# A minibinder against the bacterial nucleoside diphosphate kinase regulator

We start with a 68-residue helical minibinder that lays its second helix across a bacterial protein, the nucleoside diphosphate kinase regulator.

Here is the target: MLTHESIVLTENDYSRLKHLLADLSRQAEGSQTGLETLEEILDLAHVVRPEKVPANTVTMNSRVLFEDVRSGEKGTVTIAYPAEADVSTRRISILSPVGAALIGEAQGAEVELPVPHGQTRRIRIVDVLYQPEAEGDFEL

And here is the starting design: MYELLKKMTSVELIILGNHVFDGIFMTELYIKAEKKSEDRSEEKIEAAERRLKILEEIFEDINYLLYN

Backbone model:
């Protein structure tokens, strides 16, 4: 479940995520936990041109500094397409709870991570350390 | 494994949990695909099911530590 405050996607991220959803939906042949969240993201997204996305918005391949609100601990992750997810480089899949919660959100936003049994954990976007669009990297 | 998880910070557990979630998701898809394949291998299915069980146990432990 995502907040309705603001989900901003670039045109190319929207298109690629839509194709990903279609492909995974065919492979799953029905409901698969995690795909419903991607569907919701795409339904709620405000799609913008890559050069128009605010620099403080989390886009695909962005590196994000986040804070666990409960503990105050901070960490970094890069939001990746599933085929490019990688533990050693902290690239997490857009399908994962953190990836899905952060995409399209802005620096300063607090988001809830859904977990089993209705429990939640809150994280905050402290900074977008790298956004491809802000650096002119439109071909990722 | 659980004793090592207890030494991790909340952020480390959150990040690891996301990777474990990805592993579970992809392993489930792999099993579904292999079971439908004309050339299905029971050995590959059984190996994937063992991996899935391990990942699910790790995921449960991570969530327990984060919420208790």
């Amino acid at each position: 479940m995502l907040t309705h405050e603001s989900i901003v996607l670039t045109e190319n991220d929207y298109s690629r995520l839509k194709h990903l959803l279609a492909d995974l939906s065919r492979q799953a042949e029905g409901s698969q936990t995690g795909l419903e969240t991607l569907e919701e993201i795409l339904d709620l997204a405000h799609v913008v041109r890559p050069e128009k996305v605010p620099a403080n918005t989390v886009t695909m391949n962005s590196r994000v500094l986040f804070e666990d609100v409960r503990s105050g601990e901070k960490g970094t992750v890069t939001i990746a397409y599933p085929a490019e997810a990688d533990v050693s480089t902290r690239r997490i899949s857009i399908l994962s709870p953190v990836g899905a919660a952060l995409i399209g959100e802005a620096q300063g936003a607090e988001v809830e991570l859904p977990v089993p049994h209705g429990q939640t954990r809150r994280i905050r976007i402290v900074d977008v350390l790298y956004q491809p669009e802000a650096e002119g990297d439109f071909e990722l | 494994m659980y004793e090592l998880l207890k030494k991790m910070t909340s952020v480390e557990l959150i990040i690891l949990g996301n990777h474990v979630f990805d592993g579970i998701f992809m392993t489930e898809l792999y099993i579904k695909a292999e079971k439908k394949s004309e050339d299905r291998s029971e050995e590959k299915i059984e190996a994937a099911e063992r991996r899935l069980k391990i990942l699910e146990e790790i995921f449960e432990d991570i969530n327990y530590l984060l919420y208790n």

Every structure and binding effect we discuss is computed from modelled interfaces, not measured.

Early in the binder's second helix, Val11, Ile14 and Ile15 gather around the target's Phe66. Midway, binder Asn18, Phe21 and Asp22 meet the target's stretch from Ser93 to Val98, and further along, binder Phe25 and Glu28 reach target Gln32. From the third helix, Leu66 and Tyr67 lie against target Arg121. Each variant is built on the running best and compared with it.

## The second helix and the tip of the third

Our first variant combines Ile14Arg and Tyr67Val. In silico, its affinity falls far below that of the starting design. Ile14 ordinarily rests on target Phe66 and Asp68, and Tyr67 on the target loop spanning Val115 to Arg121. The variant has no reliable placement, so lost packing is only a likely explanation, and either substitution could be responsible.

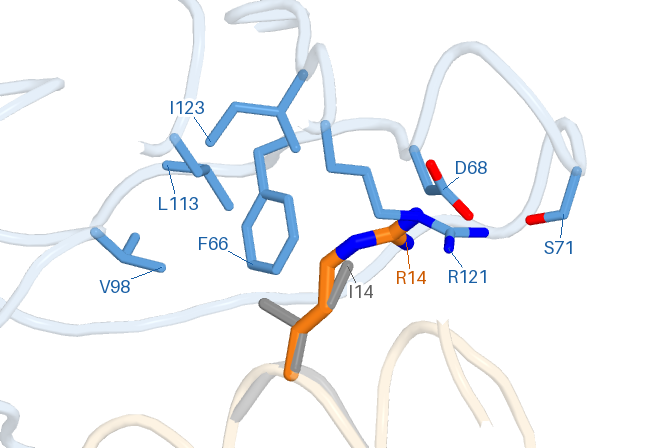
Ile14Arg overlaid on the earlier pose near target Phe66 and Asp68, with the old side chain gray, the new one orange and target residues blue. Only one of the repeated predictions is pictured each time, with dashes for its possible hydrogen bonds; a bond that most other predictions lack is treated as absent in the text.

Next is His19Ile. Modelled with the target, this variant seems about as good a binder as before. Histidine touches target Val87 and Ile92, while isoleucine keeps only Val87. The ring appears dispensable here, but with nothing gained, His19 stays.

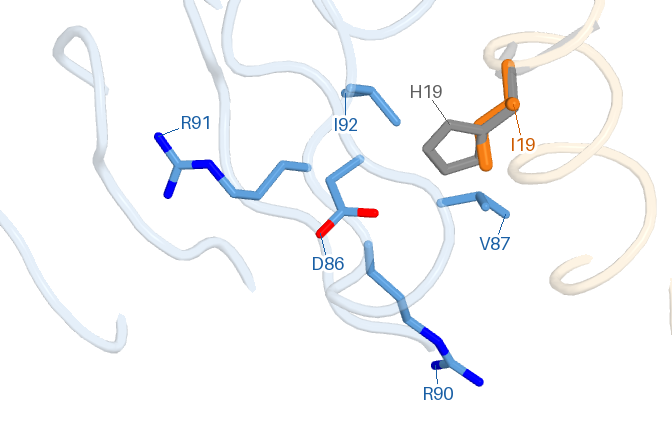
His19Ile beside target Val87 and Ile92.

With Leu66Arg, the predicted interface is far less stable. Leu66 hydrogen-bonds through its backbone to target Arg70 and Arg121. Arginine has the same backbone, yet no dependable pose emerges. Perhaps its charge is unwelcome near those arginines, or leucine helps hold the helix end in position.

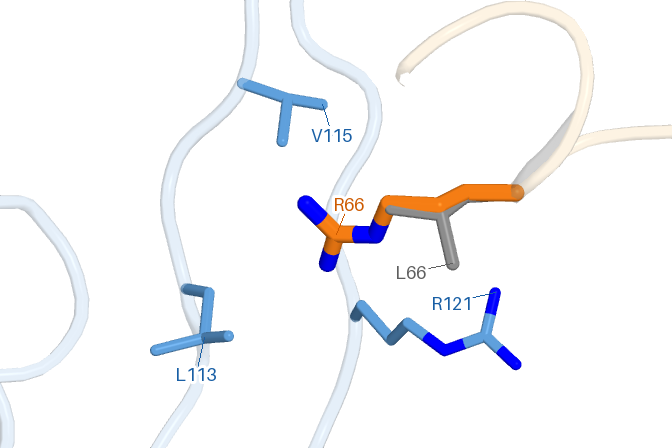
Leu66Arg overlaid on the earlier pose near target Val115 and Arg121.

Now take Val11Thr with Asp39Asn. Computed affinity drops sharply. Val11 sits against target Phe66, Glu73 and Lys74, whereas binder Asp39 lies in a loop with no lasting target contact. A hydroxyl beside Phe66 is the natural suspect, but the variant cannot be placed with confidence, and the loop substitution may matter too.

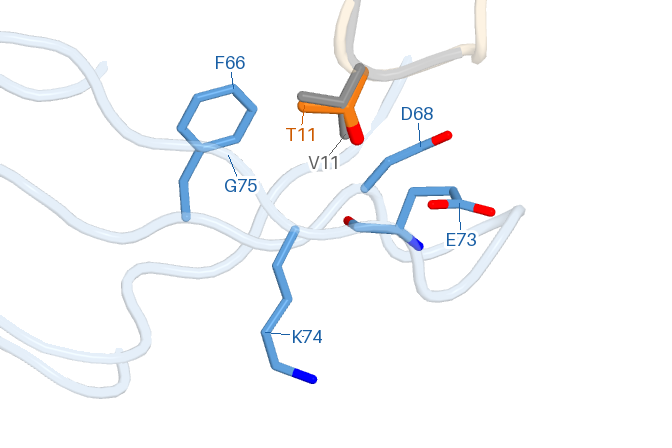
Val11Thr overlaid on the earlier pose near target Phe66, Glu73 and Lys74.

The variant with Ile14Val and Leu66Gln is, as modelled, a much weaker binder. Valine shortens a side chain that reaches target Phe66, and glutamine puts a polar group on the residue whose backbone engages target Arg70 and Arg121. Either could hurt, and the resulting pose is uncertain.

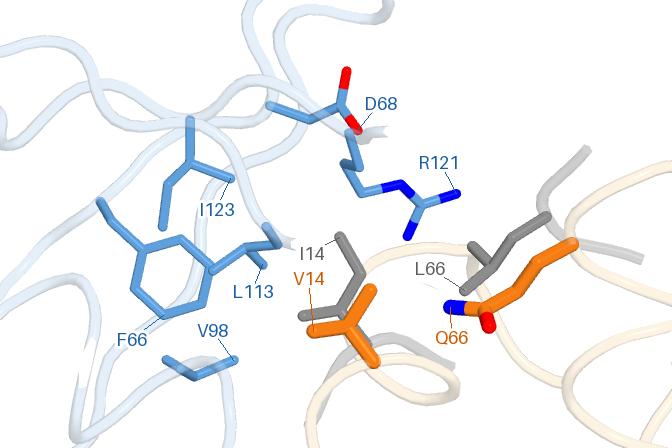
The Ile14Val, Leu66Gln variant, with target Phe66, Asp68 and Arg121.

After Ile15Lys, the interface is predicted to be far less stable. Ile15 nestles against target Phe66 and Val77, and with lysine there is no convincing pose. Since this substitution comes alone, we can reasonably infer that the nonpolar patch accommodates a charge poorly.

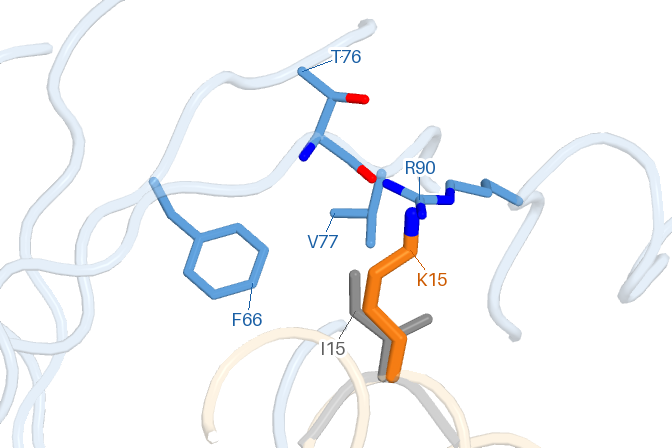
Ile15Lys overlaid on the earlier pose near target Phe66 and Val77.

What about Leu66Lys? In silico, affinity declines steeply. No trustworthy pose tells us what becomes of the backbone bonds to target Arg70 and Arg121. Charge repulsion could explain both lysine and arginine, while a need for leucine's nonpolar bulk would also fit the glutamine variant.

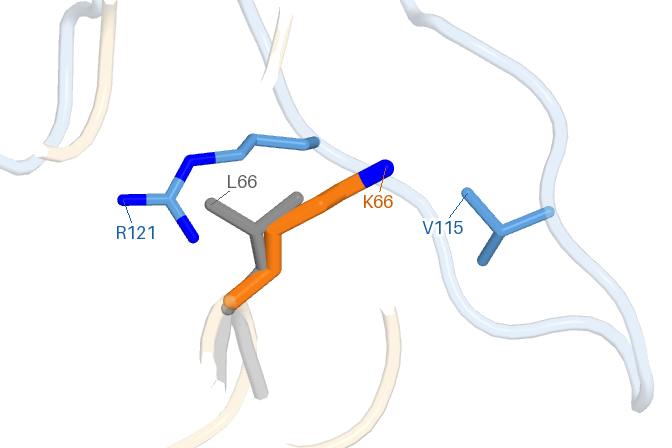
Leu66Lys overlaid on the earlier pose near target Val115 and Arg121.

## The middle of the interface and its flanks

Val11Asn comes together with Asp22Trp. In the modelled complex, binding seems little changed, although the binder sits differently. Asp22 originally bonds to the backbone of target Ser93, but Trp22 lies against target Phe66, Asp68, Glu73 and Arg121, and Asn11 has no stable contact. Tryptophan seems to take over much of Val11's old patch, so a similar outcome can conceal a different interface. The starting design remains the running best.

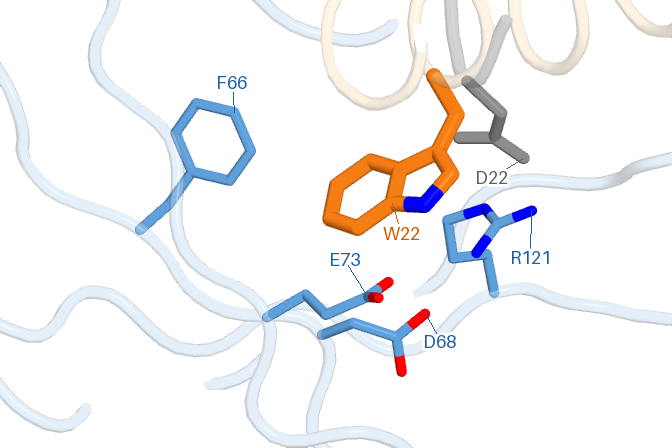
Asp22Trp near target Phe66, Asp68, Glu73 and Arg121, with the old binder overlaid on the new pose.

With Thr9Ser and Asp22Asn, the predicted interface is more stable, and this becomes the running best. Ser9 only grazes target Glu73, which threonine leaned on. Asn22 hydrogen-bonds to the side chain of target Ser93 instead of its backbone, and binder Lys32 gains contact with target Ala28. We cannot say which substitution supplies the benefit.

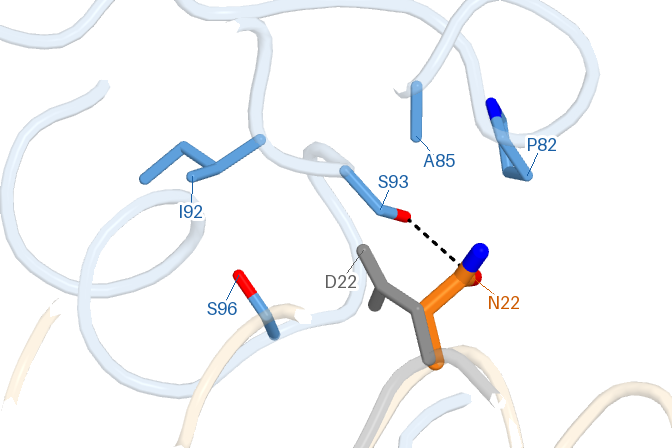
Asp22Asn beside target Pro82, Ala85 and Ser93.

On that background come Leu29Val and Tyr67Pro. Computed affinity declines. Val29 keeps target Gln27 but loses Ala28 and Gln32. Pro67 trades target Gln119 for Arg70 and a backbone bond to Arg121, while binder Leu66 loses its bonds to both arginines. Proline may distort the helix end, and new contacts from binder Ile14 and Asn68 apparently do not compensate.

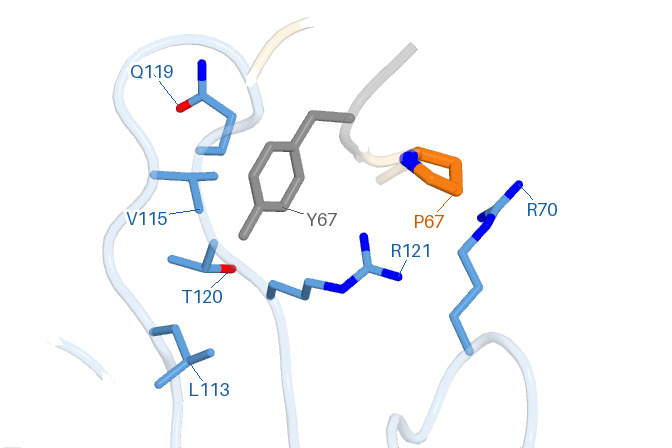
Tyr67Pro near target Arg70, Gln119 and Arg121.

## The Phe66 patch and the surface beside it

Pair Val11Ala with Asn22Ser, and the modelled variant appears a far weaker binder. Both side chains shrink, so alanine may fall short of target Phe66 and serine of target Ser93. Without a well-defined pose, that remains conjecture.

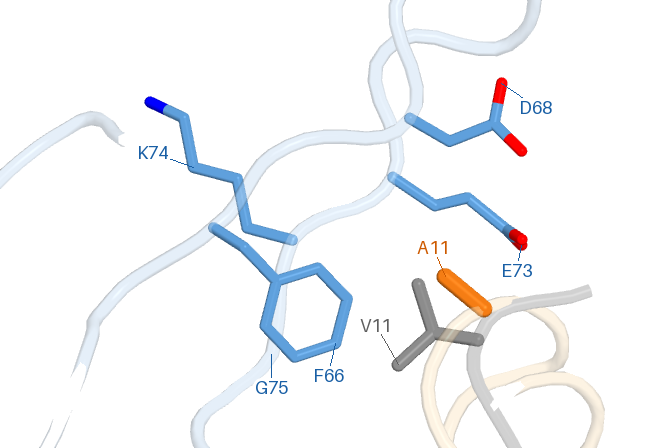
Val11Ala near target Phe66, Glu73 and Lys74.

After Val11Arg and Phe25Met, the interface is expected to be much less stable, and its geometry is unresolved. Arginine brings a long, charged side chain toward target Phe66. Methionine removes the ring that rests on target Leu24, Gln32, Leu35 and Leu95. Either nonpolar patch could suffer.

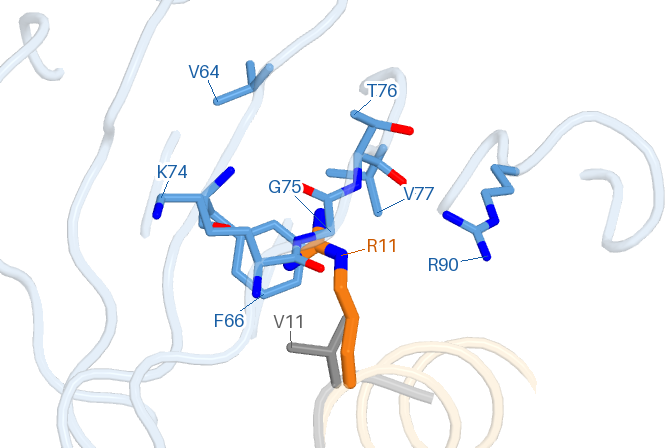
Val11Arg overlaid on the earlier pose near target Phe66, Lys74 and Val77.

Next come Ile14Glu and Asn63Gln. In silico, affinity falls far below the running best. Glu14 leaves target Phe66 and Asp68 for Val98 and Leu113, forming a salt bridge with target Arg121, while Gln63 still touches target Pro116. Binder Asn22 gains a hydrogen bond, but Ser10 and Leu66 lose some. The salt bridge probably cannot repay the cost of placing a carboxylate among nonpolar groups, though Gln63 may contribute.

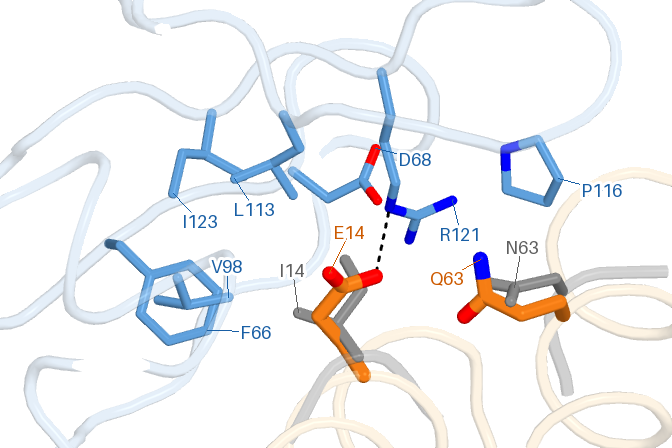
The Ile14Glu, Asn63Gln variant, with target Phe66, Val98, Pro116 and Arg121.

The Val11Pro, Asn22Trp variant is modelled as a much weaker binder, with no settled pose. Proline may disturb the helix where it meets target Phe66, and tryptophan may crowd target Ser93. Recall that the earlier Trp22 was tolerated in a different pose.

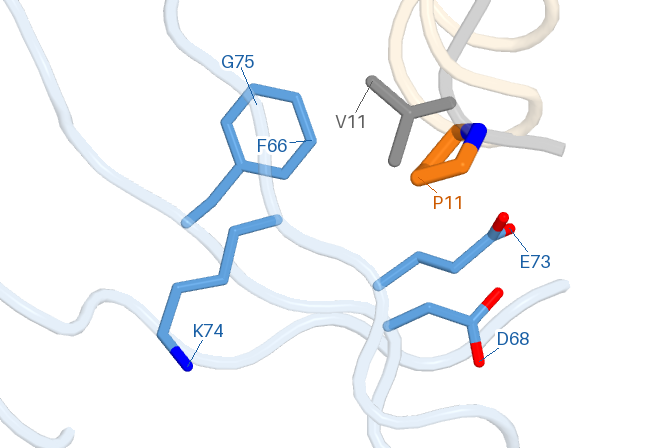
Val11Pro near target Phe66, Glu73 and Lys74.

With Val11Ile and Asn18Ser, the computed interface is more stable, and both carry forward. Ile11 keeps valine's partners, reaches target Gly75 and adds a backbone bond to target Glu73. Ser18 packs less than asparagine but preserves the hydrogen bonds to target Ser96 and the Val98 backbone. Binder Ile14 also picks up target Leu113. Fuller nonpolar packing is an attractive explanation, although neither substitution is tested alone.

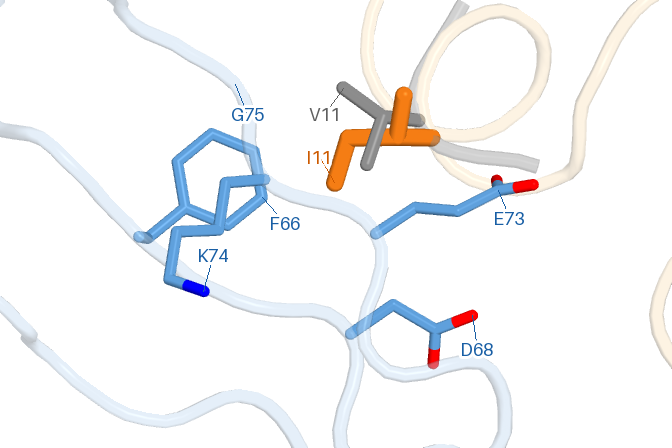
Val11Ile beside target Phe66, Glu73 and Gly75.

## From Ser93 to the Gln32 loop

Now Asn22Asp, which restores the starting residue. In silico, affinity improves greatly, giving a new running best. Asp22 bonds to the backbone of target Ser93 and touches Ala85, giving up asparagine's bonds to the Ser93 side chain and Pro82 backbone. Elsewhere, binder Ser10, His19 and Ile24 gain target Arg121, Arg90 and Thr33 respectively, while Phe25 and Leu29 shed some packing. A carboxylate is a good acceptor for a backbone NH, which may explain the gain. Notice, then, that the earlier improvement with Thr9Ser need not have owed anything to asparagine.

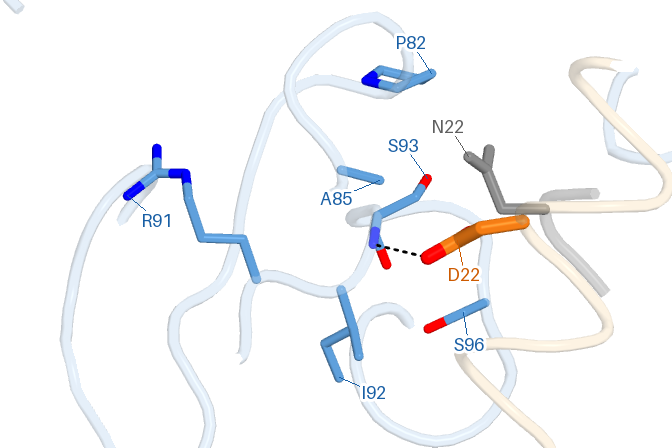
Asn22Asp beside target Pro82, Ala85 and Ser93.

Combine Ser10Gly with Glu28Tyr, and the modelled variant seems a far weaker binder. Ser10 hydrogen-bonds to target Glu73 and Arg121, which glycine scarcely reaches. Tyr28 lies against target Ala28 and Gln32 but lacks glutamate's bonds to Gln32 and Thr33, and binder Phe21 and Ile24 also lose Thr33. Polar anchors disappear at both ends of the contact, and either loss could be the cause.

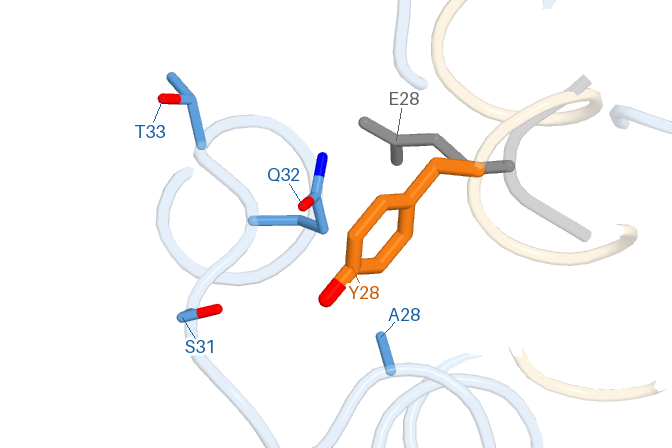
Glu28Tyr near target Ala28, Gln32 and Thr33.

## The whole interface

The best design overall is the one reached with Asn22Asp: MYELLKKMSSIELIILGSHVFDGIFMTELYIKAEKKSEDRSEEKIEAAERRLKILEEIFEDINYLLYN

It differs from the start by Thr9Ser, Val11Ile and Asn18Ser. Its interface is modelled with confidence, and it is predicted to bind far better than the starting design.

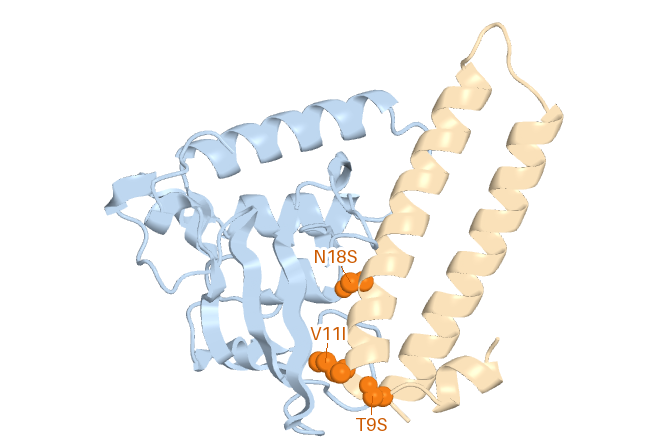
The final complex, with the target pale blue, the binder pale orange and the side chains changed by Thr9Ser, Val11Ile and Asn18Ser as orange spheres.

So what does this target want? The predictions favor branched, nonpolar side chains at binder positions 11, 14 and 15, around target Phe66. Midway along the helix, they favor aspartate at 22 against the Ser93 backbone, with a compact hydrogen-bonding residue at 18 for target Ser96 and Val98. Position 19 accepts histidine or isoleucine.

The best design also retains Phe21 and Phe25 over target Leu95, Ser10 and Glu28 as polar anchors, and Leu66 and Tyr67 by target Arg121. Of these, only Leu66 is tested alone, and Phe21 is never varied.

Most directly, the predictions argue against lysine at 15 and positive charge at 66. Paired substitutions suggest, less firmly, avoiding charge or lost bulk at 11 and 14, proline at 11 or 67, and removal of the hydrogen-bonding groups that Ser10 and Glu28 offer the target.